R64 stood out on this face of the target: a positively charged arginine in a loop, right beside the helix residues M61 and Y62. A binder could answer it with negative charge, or work around it and lean on its greasier neighbors. The target was immunity protein 35 from Kibdelosporangium. Next to the loop lay an exposed strand, N49 to L53, with Y51 and F52 offering aromatic surface and the backbone open to hydrogen bonds.

Target: MSDINAQVAEQAPRLFATVVTTGSGETTIIGWGMEFEDSAYMVTADGRNQYFLAEAENALMYIRSGPDVTPDLVFLDSRD

The binder was a nanobody of 120 residues, which met the site with its three CDR loops and some framework. Residues are numbered sequentially along each chain.

Starting binder: QVQLQESGGGLVQAGGSLRLSCAASGSIVRIDASGWYRQAPGKEREQVAGINGDGTEYYADSVKGRFTISRDNDTVYLQMNSLKPEDTAVYYCAALILLDEETGILSEYWGQGTQVTVSS

The predicted pose of the binder on its target:
Amino acid sequence: MSDINAQVAEQAPRLFATVVTTGSGETTIIGWGMEFEDSAYMVTADGRNQYFLAEAENALMYIRSGPDVTPDLVFLDSRD
Amino acid sequence: QVQLQESGGGLVQAGGSLRLSCAASGSIVRIDASGWYRQAPGKEREQVAGINGDGTEYYADSVKGRFTISRDNDTVYLQMNSLKPEDTAVYYCAALILLDEETGILSEYWGQGTQVTVSS
Repeated sequence: MSDINAQVAEQAPRLFATVVTTGSGETTIIGWGMEFEDSAYMVTADGRNQYFLAEAENALMYIRSGPDVTPDLVFLDSRD
Repeated sequence: QVQLQESGGGLVQAGGSLRLSCAASGSIVRIDASGWYRQAPGKEREQVAGINGDGTEYYADSVKGRFTISRDNDTVYLQMNSLKPEDTAVYYCAALILLDEETGILSEYWGQGTQVTVSS
């Protein structure tokens, strides 16, 4: 009986992206990550830096590239 | 075992200044992106200042012009001037720390907090 896909989906960490939006409304993806129960892991979009975080939301502090950008966290919760 | 420890908090009169320090102990390569948060009783934790890996600084609107973040290899600082009673909170530092150049992983550490109380 193959329930392996359902079992994996139930145990998967929450996938997320971090983005910044400029004052002009332009949005850039900064990183991609996974949030586990007690931690989160993110890789920057260029693949060069790896962050190990207590939770995904904490990434927002570390991705600001200037005073005029707004960081956001986007979870990829689509299971359709 | 790496730990971050805040110091420099205390009681100060409105209009006064404090300088917070957050020192990393243990064997580290460097502190990278870092910042300061605060939490007042009954309120959500908020970021007041940050400095990313390339040195870019961020300040919350409520502290701009009054607070200055800085860092060296093992310590993060927050200079707080023109303090107001609404700045009263527990202040926490947080930082991404590089422990090992071979892995390249920046791991997040939090301090335990230091109380700042600004009286009128």

In the starting model, CDR3 did much of the work. The binder's L96 sat against Y51 and Y62, L106 and E108 paired backbone to backbone with the strand, and the E108 side chain hydrogen-bonded to N58, Y62 and the backbone of A54. Around R64, the side chain of N52 in CDR2 bonded to the arginine's backbone, while framework Q47 hydrogen-bonded to R64 and CDR2 Y58 lay against it.

Every structure and every binding outcome here was computed; none was measured in a laboratory.

Each mutant was compared with the parent sequence, meaning the best design up to that point.

### Mutant 1: G35->P and L96->V

This mutant carried one mutation in CDR1 and one in CDR3. It scored level with the parent sequence, which stayed in place. G35 had made little contact with M61; P35 rested on both M61 and Y62. V96 kept the leucine's contacts with Y51 and Y62. Q47 lost its hydrogen bond to R64. Valine is also nonpolar, which may be why it was tolerated here.

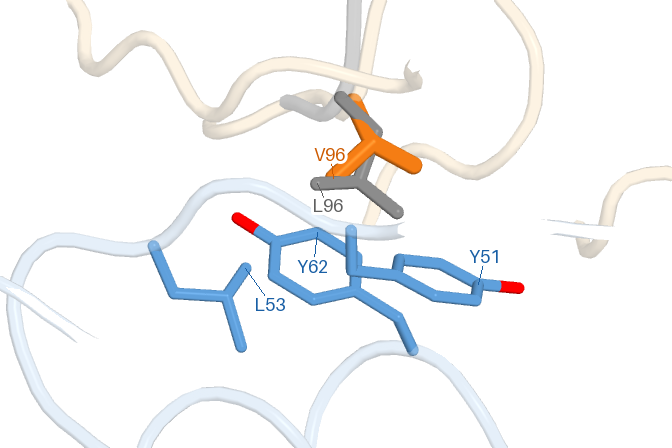
L96->V near target residues Y51, L53 and Y62, with the old side chain in gray, the new one in orange and the target in blue. Only one of the repeated predictions is pictured each time, with dashes for its possible hydrogen bonds; a bond that most other predictions lack is treated as absent in the text.

### Mutant 2: A95->L and L106->W

Both mutations were in CDR3. The model predicted weaker binding, and the parent was kept. W106 held the backbone pairing with Q50 and F52, stayed against Y51 and added contacts with N49. L95, however, had no lasting contact with the target, and Q47, T56 and Y58 lost theirs with R64 or S65. Tryptophan's bulk may have disturbed the fit, but the two mutations were not separated.

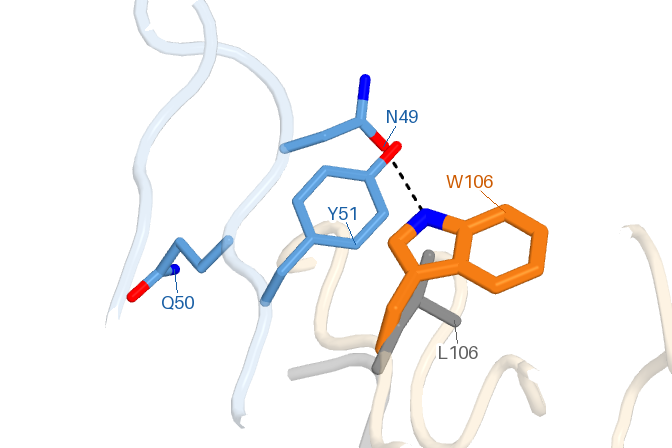
L106->W beside target residues N49, Q50 and Y51.

### Mutant 3: S107->Y

Near the end of CDR3, serine became tyrosine. There was no real change in score, so the parent sequence stood. S107 had touched the target's F52, and Y107 touched it too. The added aromatic ring brought no predicted gain, even beside another aromatic residue.

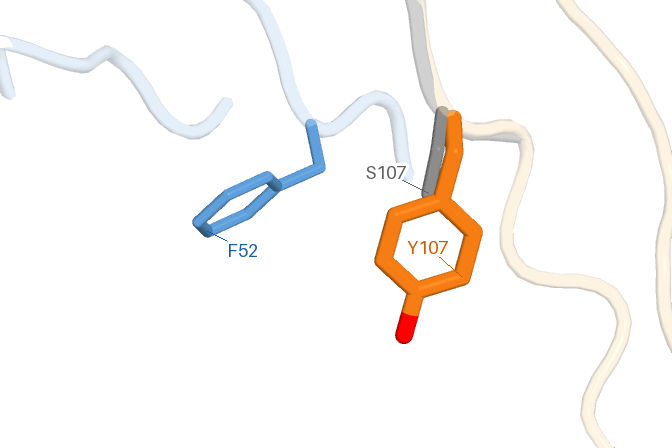
S107->Y beside target residue F52.

### Mutant 4: T56->K

This CDR2 mutation was predicted to bind more tightly, and the mutant became the new parent sequence. K56 rested against S65, as T56 had, and L106 now also touched N49. These contacts hardly explain the gain: lysine is positively charged, and so is nearby R64.

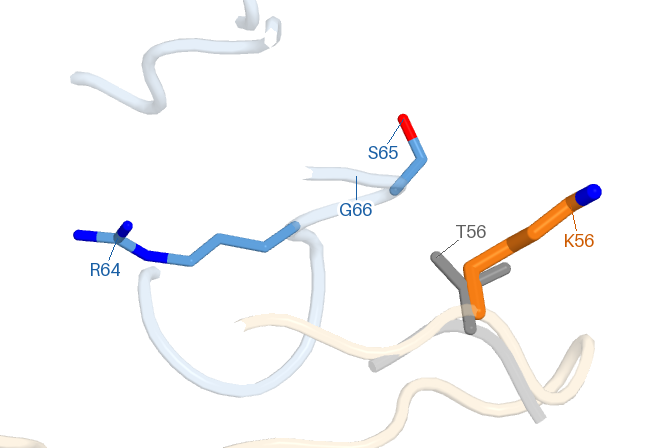
T56->K near target residues R64, S65 and G66.

### Mutant 5: A95->W and L106->N

Here two CDR3 residues changed together. The mutant scored far below the parent, which was retained. A95 had made only slight contact with Y62, whereas L106 had covered N49 and Y51 and paired with the backbone of Q50 and F52. The model could not place the mutant reliably, so its new contacts cannot be read. Polar asparagine may suit the surface of Y51 less well than leucine, though W95 could also be responsible.

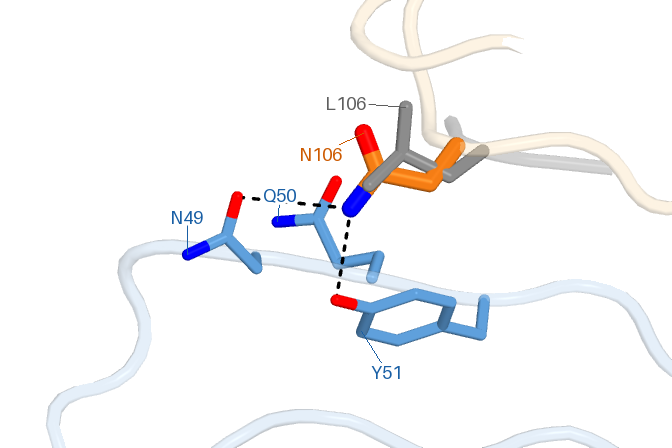
L106->N near target residues N49, Q50 and Y51.

### Mutant 6: L96->D and S107->R

This pair put a charge at each of two CDR3 positions. By the model, the mutant was much less likely to bind, and the parent went forward unchanged. L96 had sat against Y51 and Y62, and S107 against F52. No trustworthy placement emerged for either new side chain. A likely reason is that charged residues were poor substitutes beside these aromatic rings.

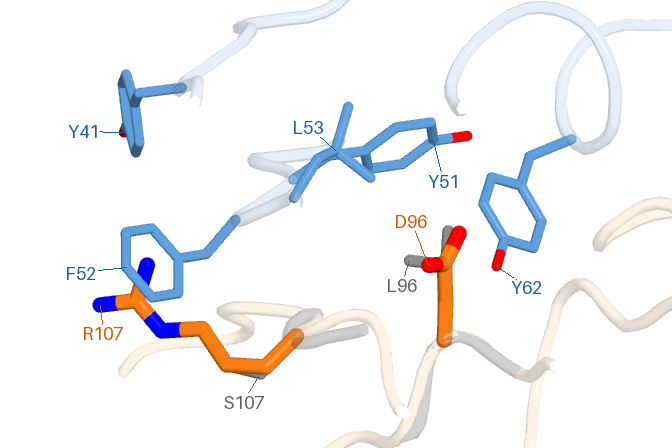
L96->D and S107->R, laid onto the earlier design's pose, near target residues Y51, F52 and Y62.

### Mutant 7: N52->F and S107->D

One mutation fell in CDR2 and the other in CDR3. The result was a predicted loss, so the parent stayed. F52 of the binder spread over M61, Y62, I63, R64 and S65, but the asparagine side chain's hydrogen bond to the backbone of R64 was gone. D107 had little contact left with the target's F52, and K56 and L106 lost their contacts with S65 and N49. Broader contact at position 52 evidently did not make up for the rest; which mutation cost more is unknown.

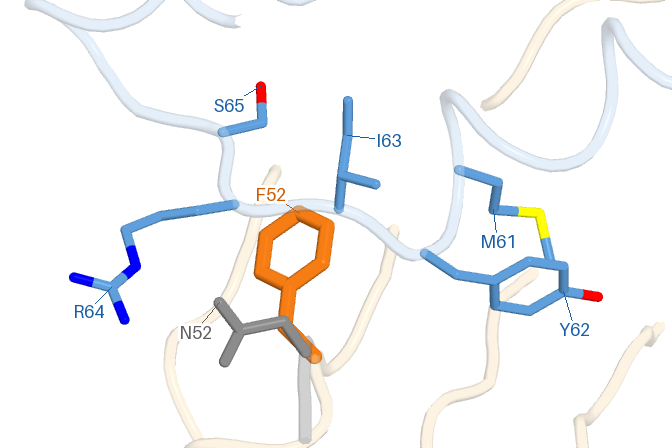
N52->F near target residues M61, Y62, I63, R64 and S65.

### Mutant 8: Y58->D and E108->Y

These mutations changed CDR2 and the end of CDR3. The mutant scored far below the parent sequence, which was kept. Y58 had lain against R64. E108 had paired with the backbone of F52, while its side chain bonded to N58, Y62 and the backbone of A54. The mutant had no dependable pose. Tyrosine lacks glutamate's negative charge and may not have replaced those bonds, but D58 changed at the same time.

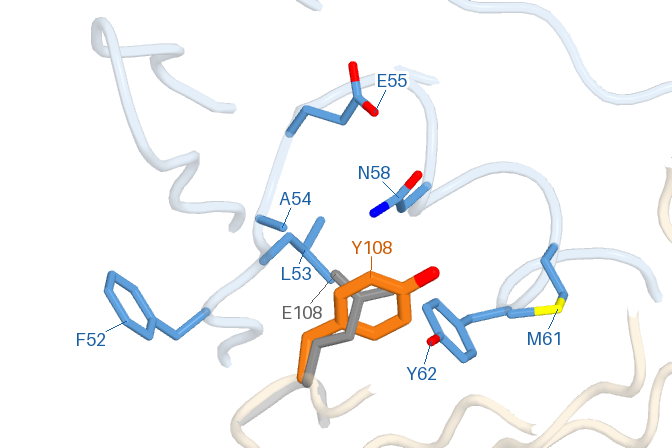
E108->Y, laid onto the earlier design's pose, near target residues F52, A54, N58 and Y62.

### Mutant 9: A94->F

At the start of CDR3, alanine became phenylalanine. The score was essentially unchanged, and the parent was not replaced. A94 had only brushed M61 and Y62; F94 pressed against both. Meanwhile, L106 lost its contact with N49. The larger side chain gained surface without a predicted benefit.

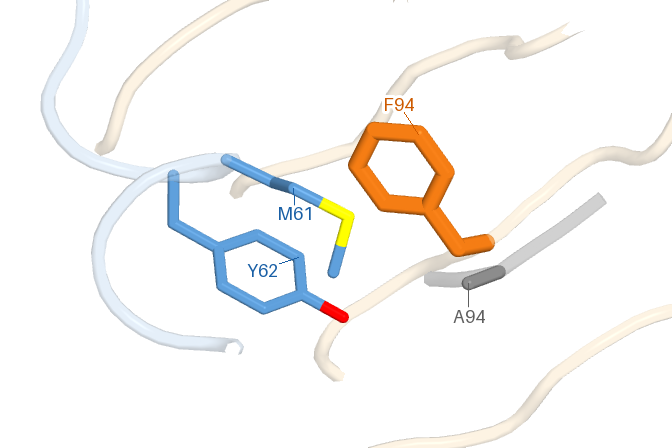
A94->F against target residues M61 and Y62.

### Mutant 10: N52->E and A94->I

This mutant paired a CDR2 mutation with one in CDR3. It was predicted to bind far more weakly, leaving the parent sequence as it was. Yet the side chain of E52 bonded to the backbone of R64 and S65 and lay against R64, and I94 filled in against M61 and Y62. Only the contact between L106 and N49 was lost. The contacts do not account for so large a drop.

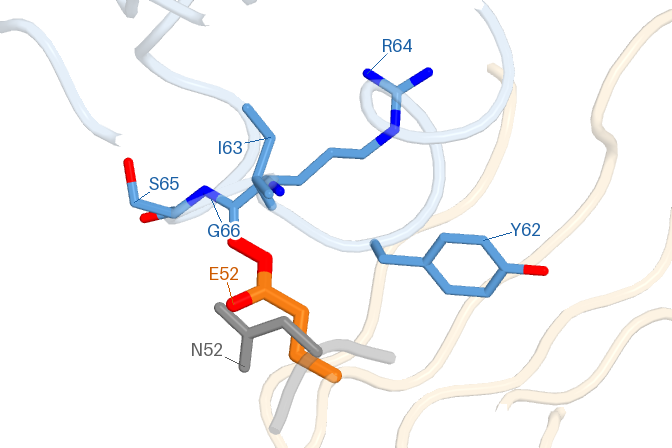
N52->E near target residues Y62, I63, R64, S65 and G66.

### Mutant 11: L96->I and G104->Y

Both of these mutations were in CDR3. The predicted loss was large, and the parent remained. L96 had rested on Y51 and Y62, while G104 had come only lightly against Q50. The model settled on no reliable pose. Tyrosine is far bulkier than glycine and may have crowded the strand, but this mutant alone could not separate it from I96.

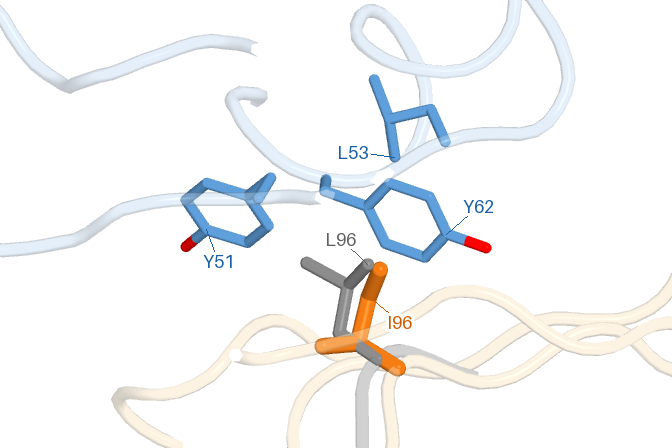
L96->I near target residues Y51, L53 and Y62.

### Mutant 12: L106->V

This single mutation shortened a CDR3 side chain. The mutant scored far below the parent, which was carried on. L106 had touched N49 and Y51 and paired with the backbone of Q50 and F52; V106 had no dependable placement. Since both residues are nonpolar, the smaller size of valine is the likelier problem.

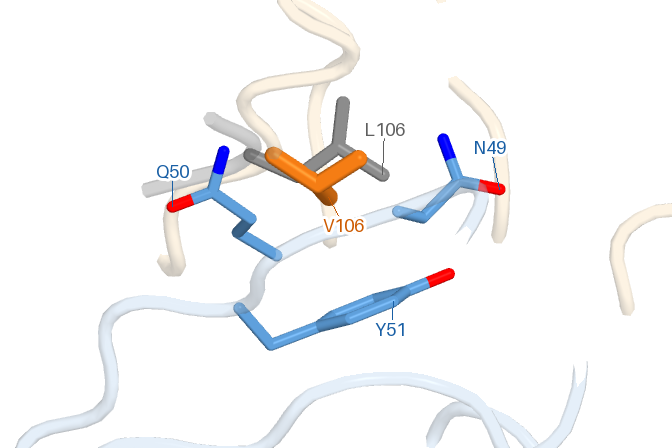
L106->V near target residues N49, Q50 and Y51.

### Mutant 13: G35->M and T103->H

CDR1 and CDR3 each received one mutation. The model favored this mutant, and it became the parent sequence. M35 lay against N58, M61 and Y62, where glycine had scarcely reached M61. H103 hydrogen-bonded to Q50 through its own backbone, not its ring. D32 now formed a salt bridge with R64, although positively charged R30 also came near that arginine. Y37, K56 and Y58 each lost a contact. The extra nonpolar surface of M35 may have helped, but H103 arrived with it.

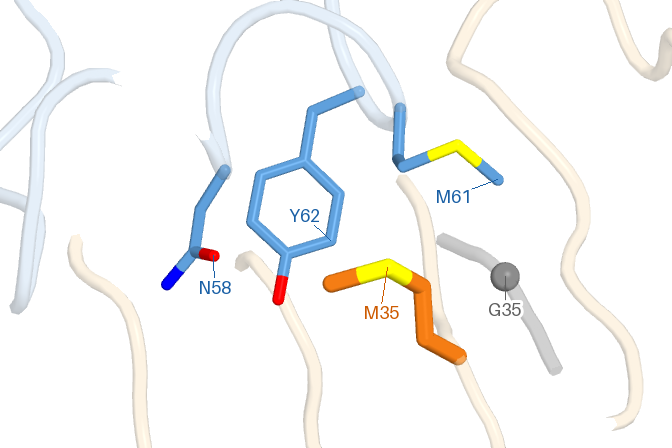
G35->M against target residues N58, M61 and Y62.

### Mutant 14: D54->L

This CDR2 mutation exchanged a charged side chain for a nonpolar one. Predicted binding was much weaker, so the parent was kept. D54 had formed a salt bridge with R64, and its side chain had bonded to the backbone of S65 and G66. L54 held no stable contact, the whole pose moved, and the salt bridge from D32 disappeared too. Leucine cannot offer the negative charge that R64 had been paired with, which probably explains much of the loss.

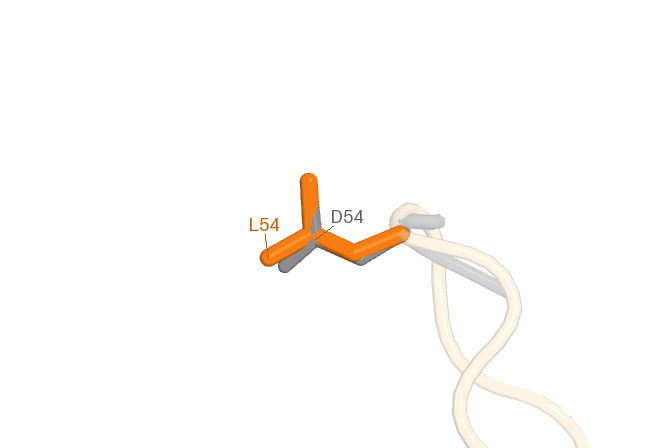
D54->L, with the old binder laid onto the new pose; no target residue is close enough to be drawn.

### Mutant 15: Y58->P and E108->Q

Position 58 changed again, together with position 108. The mutant fell far below the parent sequence, which stood. Y58 had been resting on M61, and E108 had kept its bonds to N58, Y62 and the backbone of A54. No reliable pose was found. Glutamine is close to glutamate in size but uncharged, so the lost charge may matter; this mutant did not isolate it from P58.

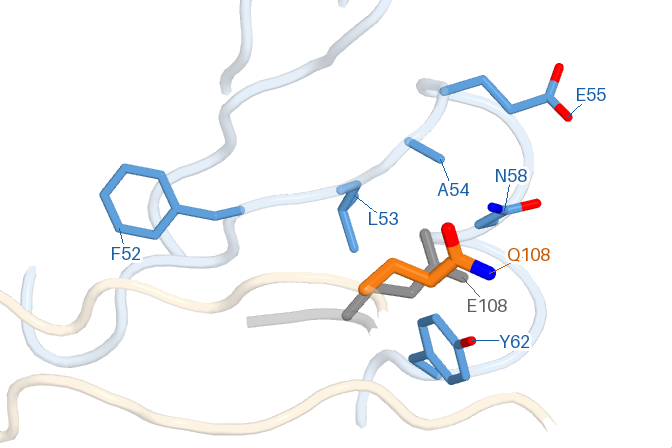
E108->Q, laid onto the earlier design's pose, near target residues F52, A54, N58 and Y62.

### Mutant 16: I105->P

Within CDR3, isoleucine became proline. The predicted loss was large, and the parent was unchanged. P105 still touched Q50 and F52, as I105 had. Elsewhere, D32 lost its salt bridge with R64 and M35 its contact with N58, while N52 and Y58 regained contacts with R64. Proline is rigid and may have strained the loop.

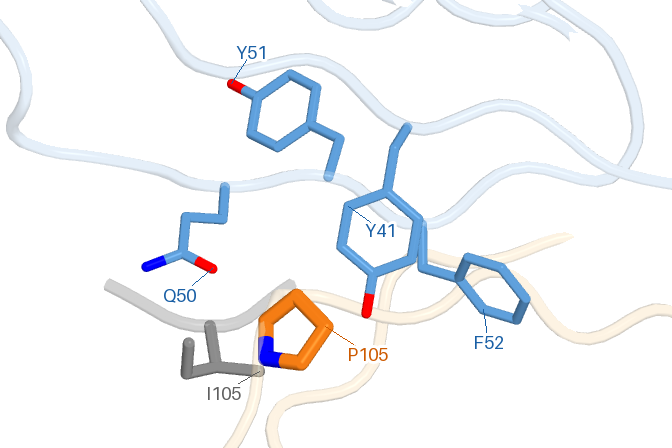
I105->P near target residues Q50, Y51 and F52.

### Mutant 17: Y58->P and L96->I

Two mutations seen before, each then with a different partner, were now combined. This mutant scored above the parent and replaced it. P58 kept the contact with M61, and I96 kept those with Y51 and Y62. G53 now paired with the backbone of M61, N52 touched M61, and the D54 side chain bonded to S65. M35 let go of N58 and Y62 but remained on M61. Isoleucine is as nonpolar as leucine, which fits its acceptance here; the gain itself belongs to the pair.

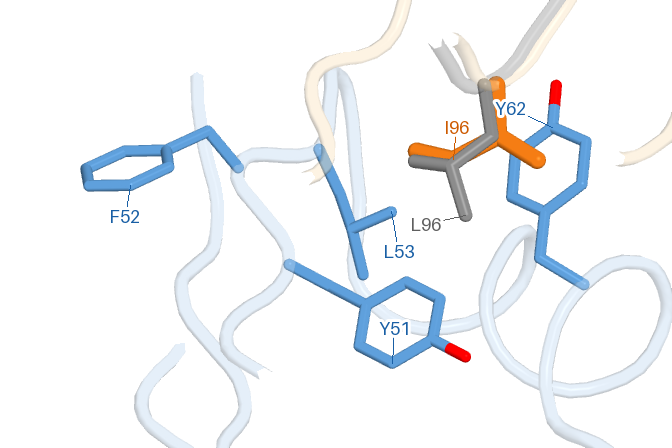
L96->I near target residues Y51, F52, L53 and Y62.

### Mutant 18: D54->Y and I96->S

This mutant changed CDR2 and CDR3 together. It was predicted to bind far more weakly, and the parent sequence held. Y54 still touched R64 but lost the aspartate's bonds to S65 and G66. S96 kept Y62 and lost Y51, and the backbone bonds from G53 vanished. Loss of negative charge near R64 is a plausible cause, though polar S96 may have contributed.

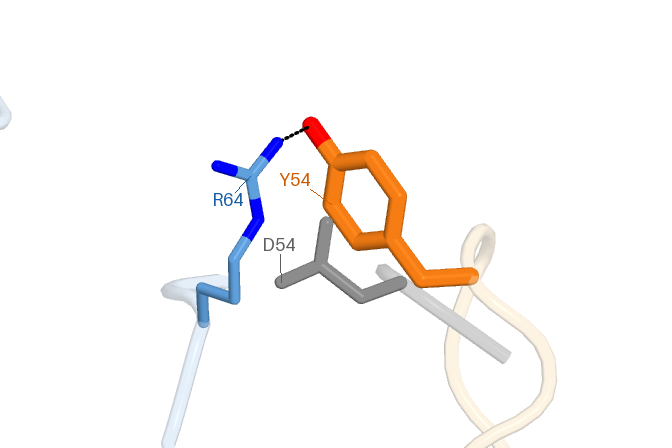
D54->Y near target residue R64, with the old binder laid onto the new pose.

### Mutant 19: G53->S

In CDR2, glycine became serine. By the model, this small mutation made binding much less likely, so the parent remained. G53 had bonded through its backbone to M61 and R64. S53 instead used its side chain to reach the backbone of Y62, and the salt bridge between D32 and R64 was lost. Even a small side chain may have been too much at this spot.

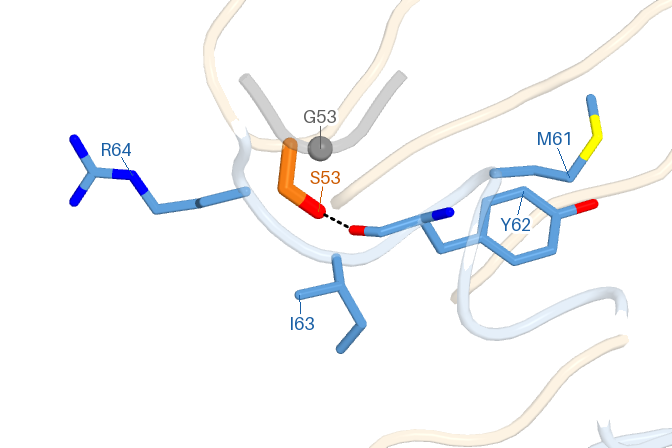
G53->S near target residues M61, Y62, I63 and R64.

### The best sequence

The best design was the mutant with P58 and I96, which also carried M35, K56 and H103. It scored far above the starting binder in the predictions.

Final binder: QVQLQESGGGLVQAGGSLRLSCAASGSIVRIDASMWYRQAPGKEREQVAGINGDGKEPYADSVKGRFTISRDNDTVYLQMNSLKPEDTAVYYCAAIILLDEEHGILSEYWGQGTQVTVSS

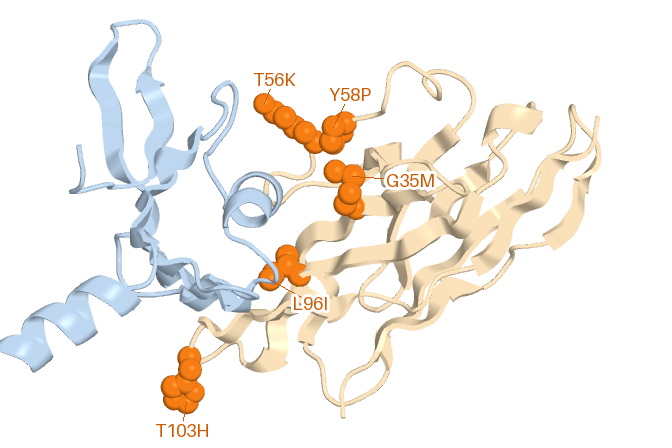
The whole final complex, with the target in pale blue, the binder in pale orange and the side chains that differ from the start as orange spheres.

### What this target wants from a binder

The predictions favored negative charge facing R64. D54 was the clearest case: leucine alone cost a great deal, and tyrosine, paired with S96, did no better. D32 added a salt bridge in the final model but was never mutated.

Against Y51 and Y62, position 96 favored a nonpolar side chain. Leucine, valine and isoleucine all appeared in mutants that held their score or gained, while aspartate and serine appeared only in large losses, each with a partner. Position 106 favored leucine itself: valine alone failed badly in the model, and tryptophan and asparagine also came with losses.

E108 is best kept. Both replacements came with large losses, and because P58 was later accepted, glutamine is the likelier culprit in its pair. Glycine suited position 53, and isoleucine was preferred to proline at 105. G104 is probably best left small, since I96 was later accepted without Y104.

Around M61, M35 and P58 both belonged to improved mutants, though neither was tested alone. K56 did help alone, for reasons the contacts leave open. Larger side chains at 94 and 107 added contact without predicted benefit, a reminder that more contact does not by itself mean a better predicted binder.